Target, a WYL domain-containing protein from Paraburkholderia: MNPTICSAIKDRQLLELRYHGFSRVVEPYAYGRDKNGDAILRCFQISGGSESGQTTGWKILKVAAVFAINEQQATFTPRTEYRRGDKAIAFMFCQL

Starting binder: GYDDYLGFGLPEEAKKKLKELKKEAGLPTDEELNPKNYKSKEELRKALVKDVRKLRKAVENDPDLKAALDSQADYLIDTYAEKAWKKYLEENQ

Predicted complex (target, then binder):
């Protein structure tokens, strides 16, 4: 469990991270384990790159593939479509 | 197989539609994306990225499917690549 991710969720801070060679800035929403026991992060990407080509929008990231996490001073207002209890997360560490 | 991961977390009808659109677009089957066909996990992963990019184009006119695919693309690629390659190595030691 990465406490920086939970801190950013609690404080509604943007995260800068690297994922498969792309830097991204994301709004972190929910963090936990999927049904396979792998740590995942539900977030909304606001800028940066992506292997799949979609550079803004909702994402599920495998935390094992995240190499650098930097809390930003900037904060965000949670998006109104967000719902607690993400079904992709079998065991919740933290969520908005 | 890879087709079993498509639309993870979606209703069954959305999963079926993704599979049909993948077939209509001529994208690789589960057998063609079998780890045994690749020299390394990285080569399999590259093929998955290409497949996802083509699938994004195939669903571009269905906003709900596009949003679902876009939100899961990173997860699908990493989950399948890791699990399929691990199983392949275990079966072929």
């Amino acid at each position: 469990m990465n406490p920086t991710i939970c801190s950013a969720i609690k404080d509604r801070q943007l995260l800068e991270l690297r994922y498969h060679g792309f830097s991204r800035v994301v709004e972190p929403y929910a963090y936990g384990r999927d049904k396979n026991g792998d740590a995942i992060l539900r977030c909304f990407q606001i800028s940066g790159g992506s292997e799949s080509g979609q550079t803004t929008g909702w994402k599920i990231l495998k935390v094992a593939a995240v190499f650098a996490i930097n809390e930003q001073q900037a904060t965000f207002t949670p998006r109104t479509e967000y719902r607690r209890g993400d079904k992709a997360i079998a065991f919740m560490f933290c969520q908005l | 197989g890879y087709d079993d991961y498509l639309g993870f977390g979606l209703p069954e009808e959305a999963k079926k539609k993704l599979k049909e659109l993948k077939k209509e677009a001529g994208l690789p089957t589960d057998e063609e994306l079998n780890p045994k066909n690749y020299k390394s996990k990285e080569e399999l992963r590259k093929a998955l990225v290409k497949d996802v990019r083509k699938l994004r184009k195939a669903v571009e006119n269905d906003p709900d499917l596009k949003a679902a695919l876009d939100s899961q693309a990173d997860y699908l690629i990493d989950t399948y690549a890791e699990k399929a390659w691990k199983k392949y190595l275990e079966e072929n030691q």

All structures and binding outcomes here come from computer prediction, not measurement.

## Trial 1: R53S and D74Y

Binder Arg53 hydrogen-bonds to the backbone of target Glu51 and rests against Ser52. Binder Asp74 forms salt bridges with target Arg24 and Lys59. Would the design bind better or worse after R53S and D74Y?

Far worse, the prediction says, with no reliable bound arrangement. Serine probably cannot reach as arginine does, and tyrosine puts a neutral ring between two positive charges. Either could be responsible.

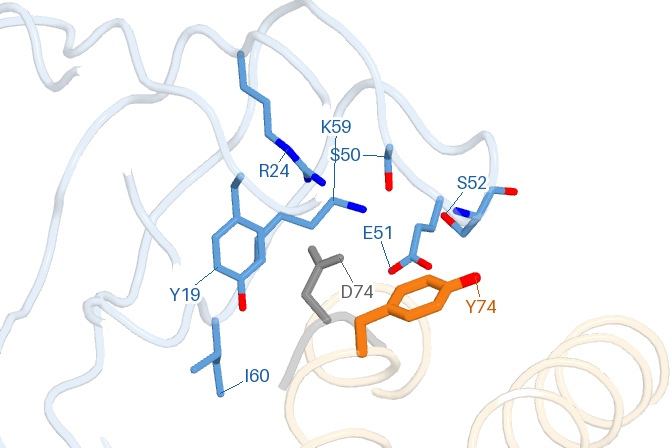
D74Y near target Tyr19, Arg24 and Lys59, with the old side chain gray, the new one orange and target residues blue. The close-ups each come from a single predicted structure, whose polar contacts are dashed; the text goes by what most predictions agree on, which may be fewer bonds.

## Trial 2: R53T, D70F and K83T

Binder Arg53 holds the backbone of target Glu51, binder Asp70 lies against target Gln54, and binder Lys83 hydrogen-bonds to target Asn36. Do R53T, D70F and K83T favour binding or disfavour it?

They are predicted to disfavour it. The new phenylalanine meets target Ser52 and Gln54, but both threonines only graze their partners. The lost hydrogen bonds may outweigh the added packing.

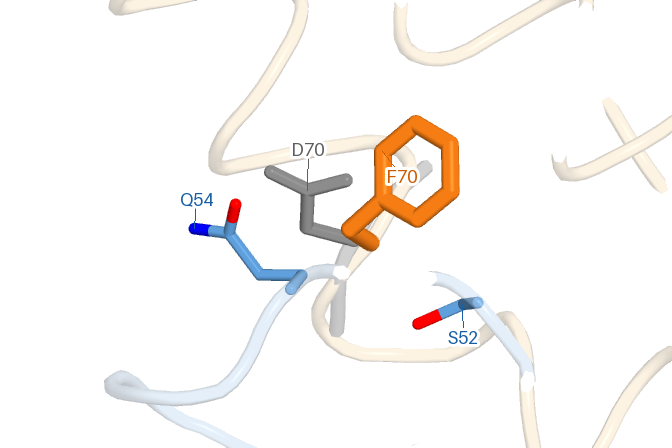
D70F beside target Ser52 and Gln54.

## Trial 3: F8W and T79S

Binder Phe8, in a loop, leans on target Lys35, while binder Thr79 hydrogen-bonds to target Lys62. What do F8W and T79S do to complex formation?

Complex formation is predicted to be disfavoured. The tryptophan rests on target Ala88 instead, the serine scarcely reaches Lys62, and binder Lys83 stops packing against target Asn36. This edge of the interface seems to loosen.

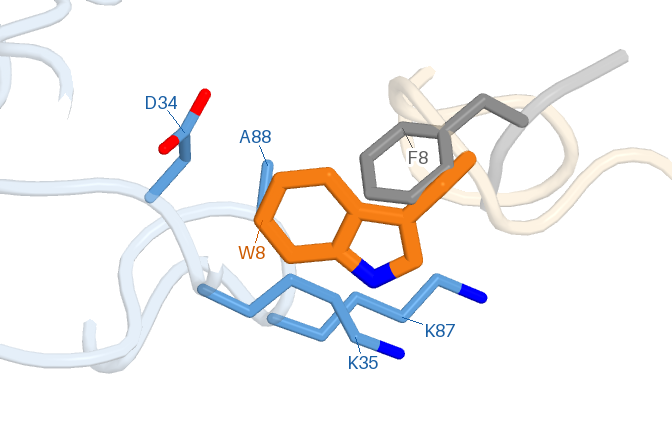
F8W near target Lys35 and Ala88.

## Trial 4: T79Y

Binder Thr79 sits in the third helix, bonded to target Lys62. Does T79Y alone weaken or strengthen the grip?

It greatly weakens the predicted grip, leaving no dependable complex. Tyrosine keeps a hydroxyl but carries it on a long, rigid ring, probably too bulky for this spot.

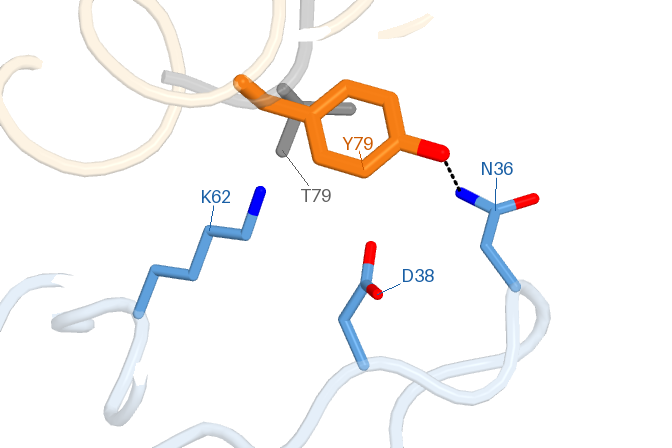
T79Y near target Asn36, Asp38 and Lys62.

## Trial 5: R45H, S71I and A73P

Binder Arg45 hydrogen-bonds to target His20 and forms a salt bridge with Glu51. Binder Ser71 touches target Trp58 and shares a backbone hydrogen bond with Ile60, while binder Ala73 brushes target Ser52. Are R45H, S71I and A73P likely to hurt the interaction?

Yes, severely: no convincing complex is predicted. Histidine is shorter than arginine and mostly uncharged, isoleucine may crowd the backbone pairing, and proline could distort the third helix. Their effects cannot be separated.

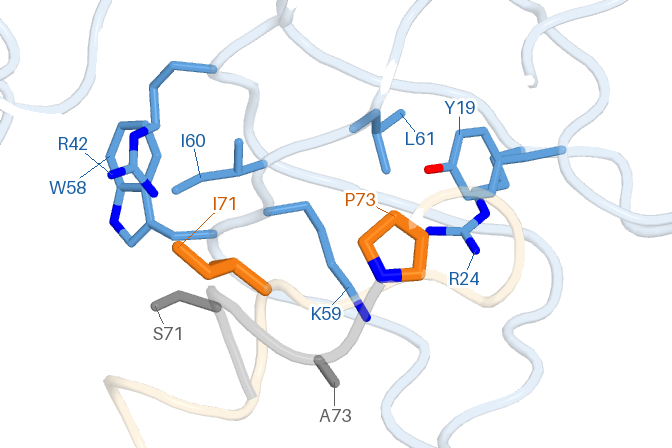
S71I and A73P, overlaid on the earlier design's pose, near target Trp58, Lys59 and Ile60.

## Trial 6: K83Y

Binder Lys83, farther along the third helix, touches and hydrogen-bonds to target Asn36. Would K83Y compromise the hold on the target?

Unlikely; the hold is predicted to tighten. Tyr83 lies against target Asn36 and Asp38 and hydrogen-bonds to the latter, although binder Thr79 loses its bond to target Lys62. A broad ring with a polar tip seems to suit this patch. K83Y is carried forward in the best design so far.

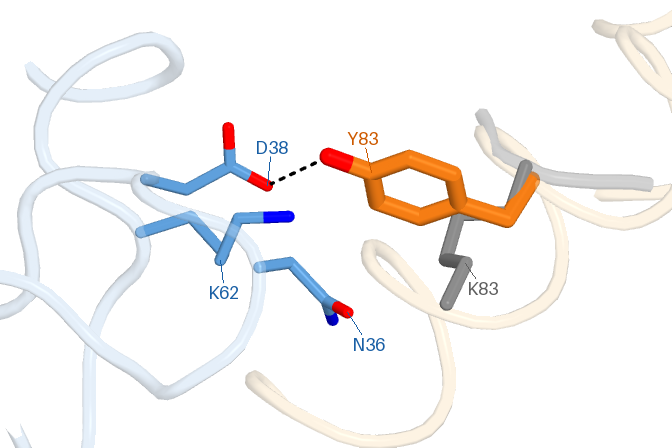
K83Y near target Asn36, Asp38 and Lys62.

## Trial 7: F8Y, D70E and Y75F

Binder Phe8 now has no lasting contact, and binder Asp70 touches target Gln54. Binder Tyr75 nestles against target Ile40, Ile60 and Lys62 and hydrogen-bonds to Asp34. Is binding better or worse after F8Y, D70E and Y75F?

Far worse in the prediction, which finds no trustworthy placement. Removing the hydroxyl that can bond to target Asp34 is a plausible cause, but the other substitutions may contribute.

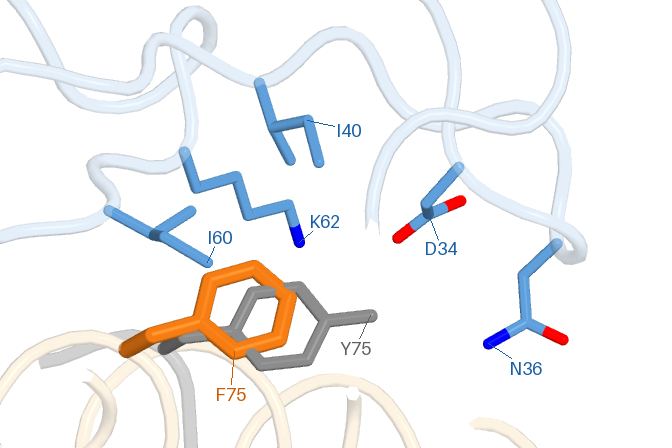
Y75F among target Asp34, Ile40, Ile60 and Lys62.

## Trial 8: Y2P, R53E and S71D

Binder Tyr2 makes no consistent contact, binder Arg53 bonds to the backbone of target Glu51, and binder Ser71 sits against target Trp58 and Ile60. Do Y2P, R53E and S71D favour binding?

They strongly disfavour predicted binding, and the binder finds no clear position. A glutamate at binder position 53 could repel target Glu51, while a charge at 71 may be costly to bury beside the paired backbones.

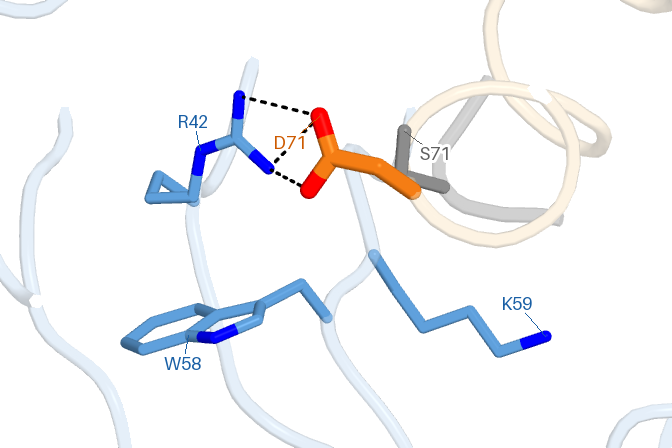
S71D near target Arg42, Trp58 and Lys59.

## Trial 9: Y5R, F8Q and Y75R

Binder loop residues Tyr5 and Phe8 have no regular partners, whereas binder Tyr75 bonds to target Asp34 and covers Ile40, Ile60 and Lys62. How do Y5R, F8Q and Y75R affect complex formation?

It is predicted to be heavily disfavoured, with no credible bound structure. Arginine might pair with target Asp34, but probably suits the isoleucines and positive lysine poorly. The loop substitutions could also matter.

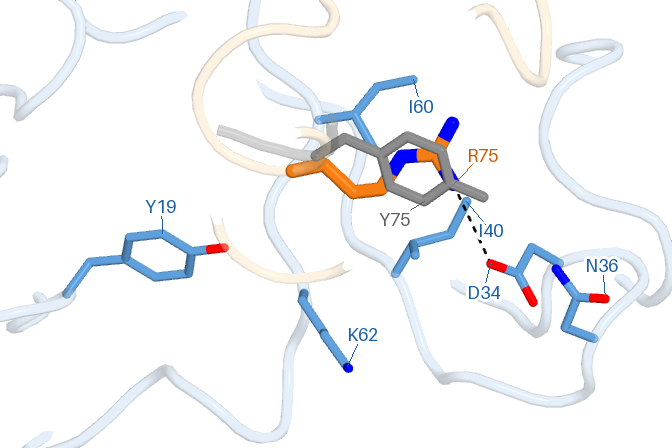
Y75R among target Asp34, Ile40, Ile60 and Lys62.

## Trial 10: V52I and R56M

In the binder's second helix, Val52 grazes target Ser52, and Arg56 lies against target Ser52 and Gln54. Do V52I and R56M weaken or strengthen the grip?

They strengthen it, according to the prediction. Ile52 now packs against the target serine, and Met56 keeps both of the arginine's partners. Binder Arg53 gains a hydrogen bond to the backbone of target Ser50. Binder Asp70 bonds to target Ser52 and takes over the Lys59 salt bridge from binder Asp74. The nonpolar pair may seat this target loop more snugly, and both substitutions are kept.

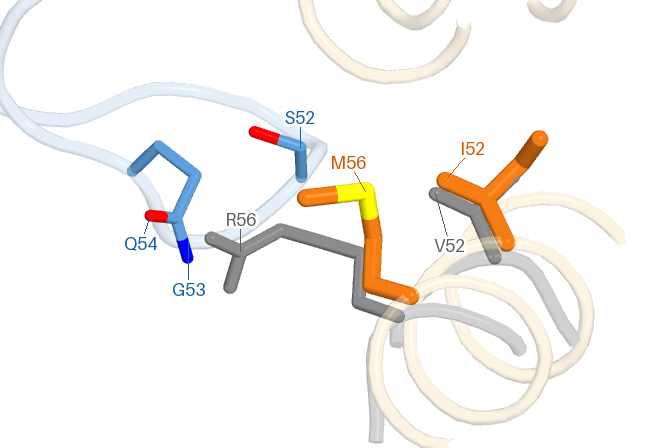
R56M and V52I beside target Ser52, Gly53 and Gln54.

## Trial 11: Q72E

Binder Gln72, in the third helix, makes no sustained target contact. Is Q72E likely to hurt the interaction?

No, the predicted interaction stays about the same. The glutamate finds no partner either, which probably leaves its charge with little to do. It is not kept.

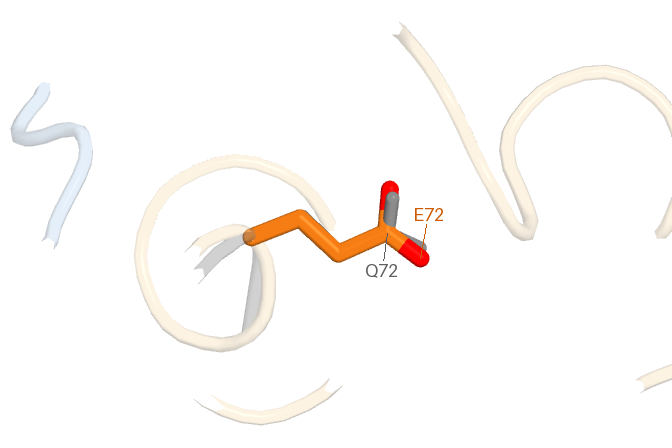
Q72E, with no target residue close enough to draw.

## Trial 12: D70N and D74K

Binder Asp70 pairs with target Lys59 and hydrogen-bonds to Ser52. Binder Asp74 pairs with target Arg24 and bonds to the backbone of Glu51, despite their like charges. Would D70N and D74K compromise the hold?

Yes, badly, with no reliable complex predicted. Neutralising one acid and reversing the other probably removes both salt bridges and pushes a positive charge toward target Arg24.

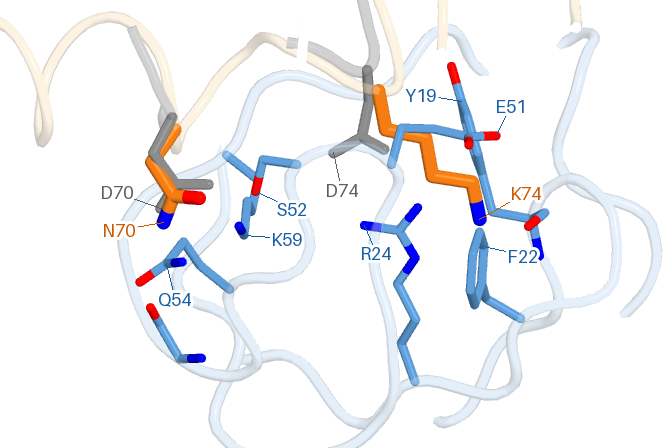
D74K and D70N, overlaid on the earlier design's pose, near target Arg24, Glu51, Ser52 and Lys59.

## Trial 13: G9N, N34H and D62E

Gly9, Asn34 and Asp62 lie in binder loops without persistent target contacts. Would the design bind better or worse after G9N, N34H and D62E?

Neither; predicted binding is similar. None of the replacements engages the target steadily, and none is carried forward.

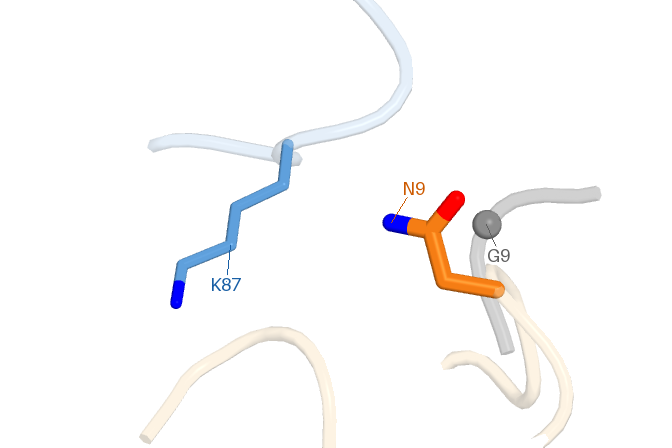
G9N near target Lys87.

## Trial 14: G9N

Binder Gly9 has no side chain and no regular target partner. Does G9N by itself favour binding or disfavour it?

It is predicted to disfavour it. The asparagine just brushes target Ala88, and binder Asp78 stops packing against target Tyr19. These small shifts do not clearly explain the decline.

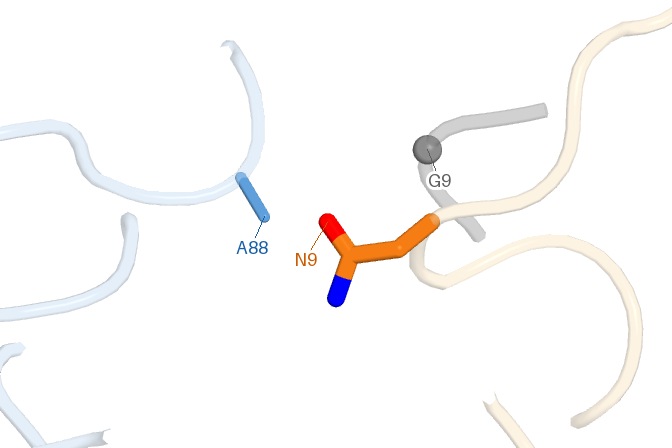
G9N near target Ala88.

## Trial 15: R45H, D74E and D78L

Binder Arg45 engages target His20 and Glu51. Binder Asp74 pairs with target Arg24 and touches Tyr19 and Leu61, while binder Asp78 hydrogen-bonds to target Tyr19 and His20. What becomes of complex formation with R45H, D74E and D78L?

It is predicted to be strongly disfavoured. Binder His45 bonds to target Glu51 but leaves His20. Binder Glu74 keeps the salt bridge but leaves target Tyr19 and Leu61. Binder Leu78 touches target His20 and Lys62, yet its side chain cannot hydrogen-bond. Binder Tyr75 also loses its backbone bond to target Ile60. Dismantling the polar network around target Tyr19 and His20 is a likely cause.

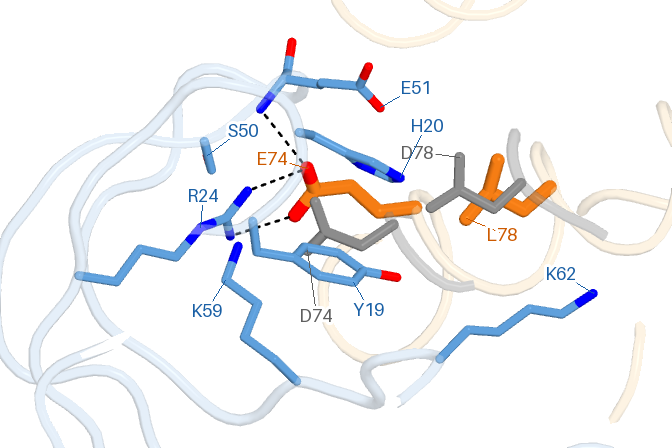
D74E and D78L near target Tyr19, His20, Arg24 and Lys62.

## Trial 16: V49I, R53A and T79S

Binder Val49 skims target Glu51, binder Arg53 bonds to the backbone of target Ser50 and Glu51, and binder Thr79 lightly touches target Asn36 and Lys62. Do V49I, R53A and T79S weaken or strengthen the grip?

They weaken the predicted grip considerably. The isoleucine and serine make only glancing contacts, and the alanine makes none that last. Binder Ile52 no longer packs on the target loop, and binder Tyr83 loses its bond to target Asp38. Losing the arginine's anchor is the likeliest explanation, though it is not tested alone.

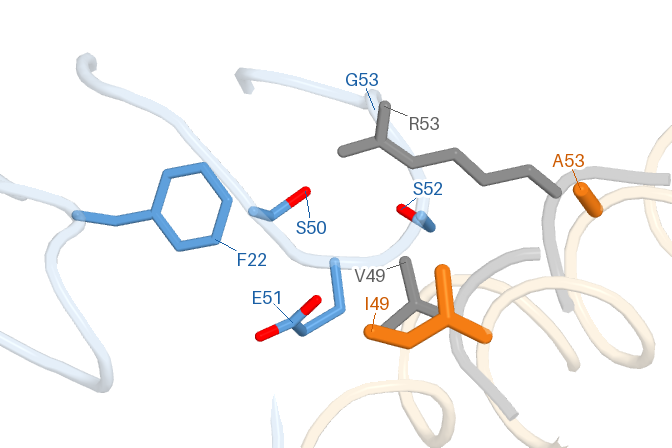
R53A and V49I near target Ser50, Glu51 and Ser52.

## Trial 17: A67S

Binder Ala67, in the third helix, has no steady partner on the target. Is A67S likely to hurt the interaction?

No, the prediction is essentially unchanged. The added hydroxyl finds no target partner, and the substitution is not kept.

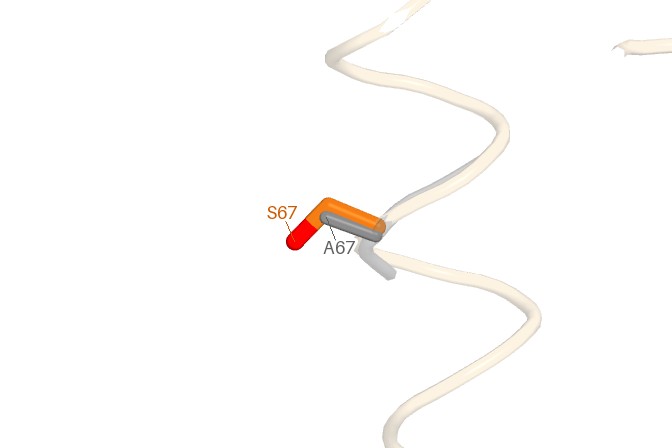
A67S, with no target residue near enough to show.

## Trial 18: G9N, A68L and Q72E

Binder Gly9 in the loop, and Ala68 and Gln72 in the third helix, all lack lasting target contacts. Would G9N, A68L and Q72E compromise the hold?

Unlikely; the predicted hold tightens, and all three are kept. Binder Asn9 rests against target Ala88, binder Glu72 grazes target Ile60, and binder Leu68 makes no steady contact. Alone, G9N fares worse and Q72E is neutral, so the gain may come from A68L or from the combination. The contacts do not settle which.

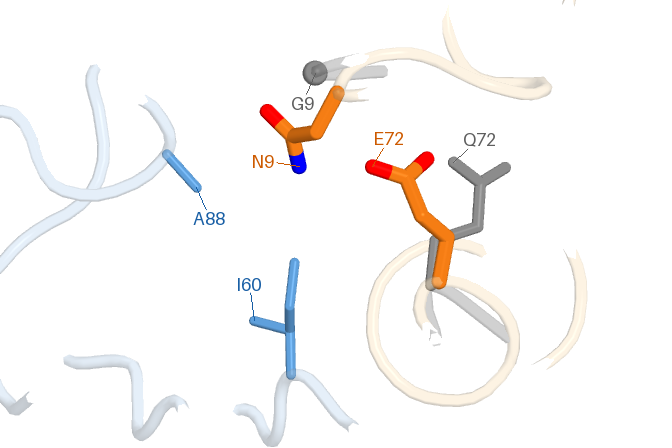
G9N and Q72E near target Ala88 and Ile60.

## What the target wants

The best design overall carries G9N, V52I, R56M, A68L, Q72E and K83Y. It is predicted to bind far better than the starting design, with a confidently modelled interface.

Final binder: GYDDYLGFNLPEEAKKKLKELKKEAGLPTDEELNPKNYKSKEELRKALVKDIRKLMKAVENDPDLKALLDSEADYLIDTYAEYAWKKYLEENQ

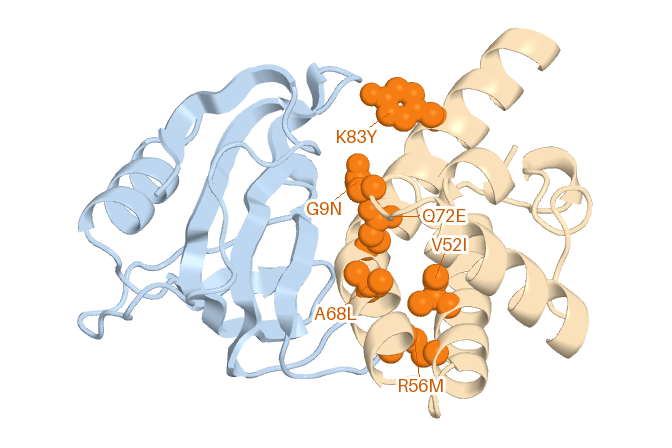
The whole final complex, with the target pale blue, the binder pale orange and side chains that differ from the start as orange spheres.

The predictions favour a third helix that mixes acids with tyrosines. Binder Asp70 and Asp74 meet target Lys59 and Arg24, and binder Asp78 bonds to target Tyr19 and His20. A small Ser71 accompanies backbone pairing with target Ile60. Binder Tyr75 covers target Ile40 and Ile60 while bonding to Asp34, and binder Tyr83 spans target Asn36 and Asp38. Between them, a compact Thr79 fits beside target Lys62.

On the second helix, the predictions favour long hydrogen-bond donors, with Arg45 reaching target His20 and Glu51, and Arg53 holding the backbone of target Ser50 and Glu51. Nonpolar Ile52 and Met56 suit the same target loop, around Ser52 and Gln54.

They argue against shortening those arginines, removing the acids, replacing Tyr75, enlarging positions 71 or 79, and placing proline within the third helix. Most of these warnings rest on combined substitutions; of the interface positions, only the benefit of Tyr83 and the cost of Tyr79 are shown singly. Peripheral substitutions such as G9N are best judged in combination, because their predicted effect can depend on what accompanies them.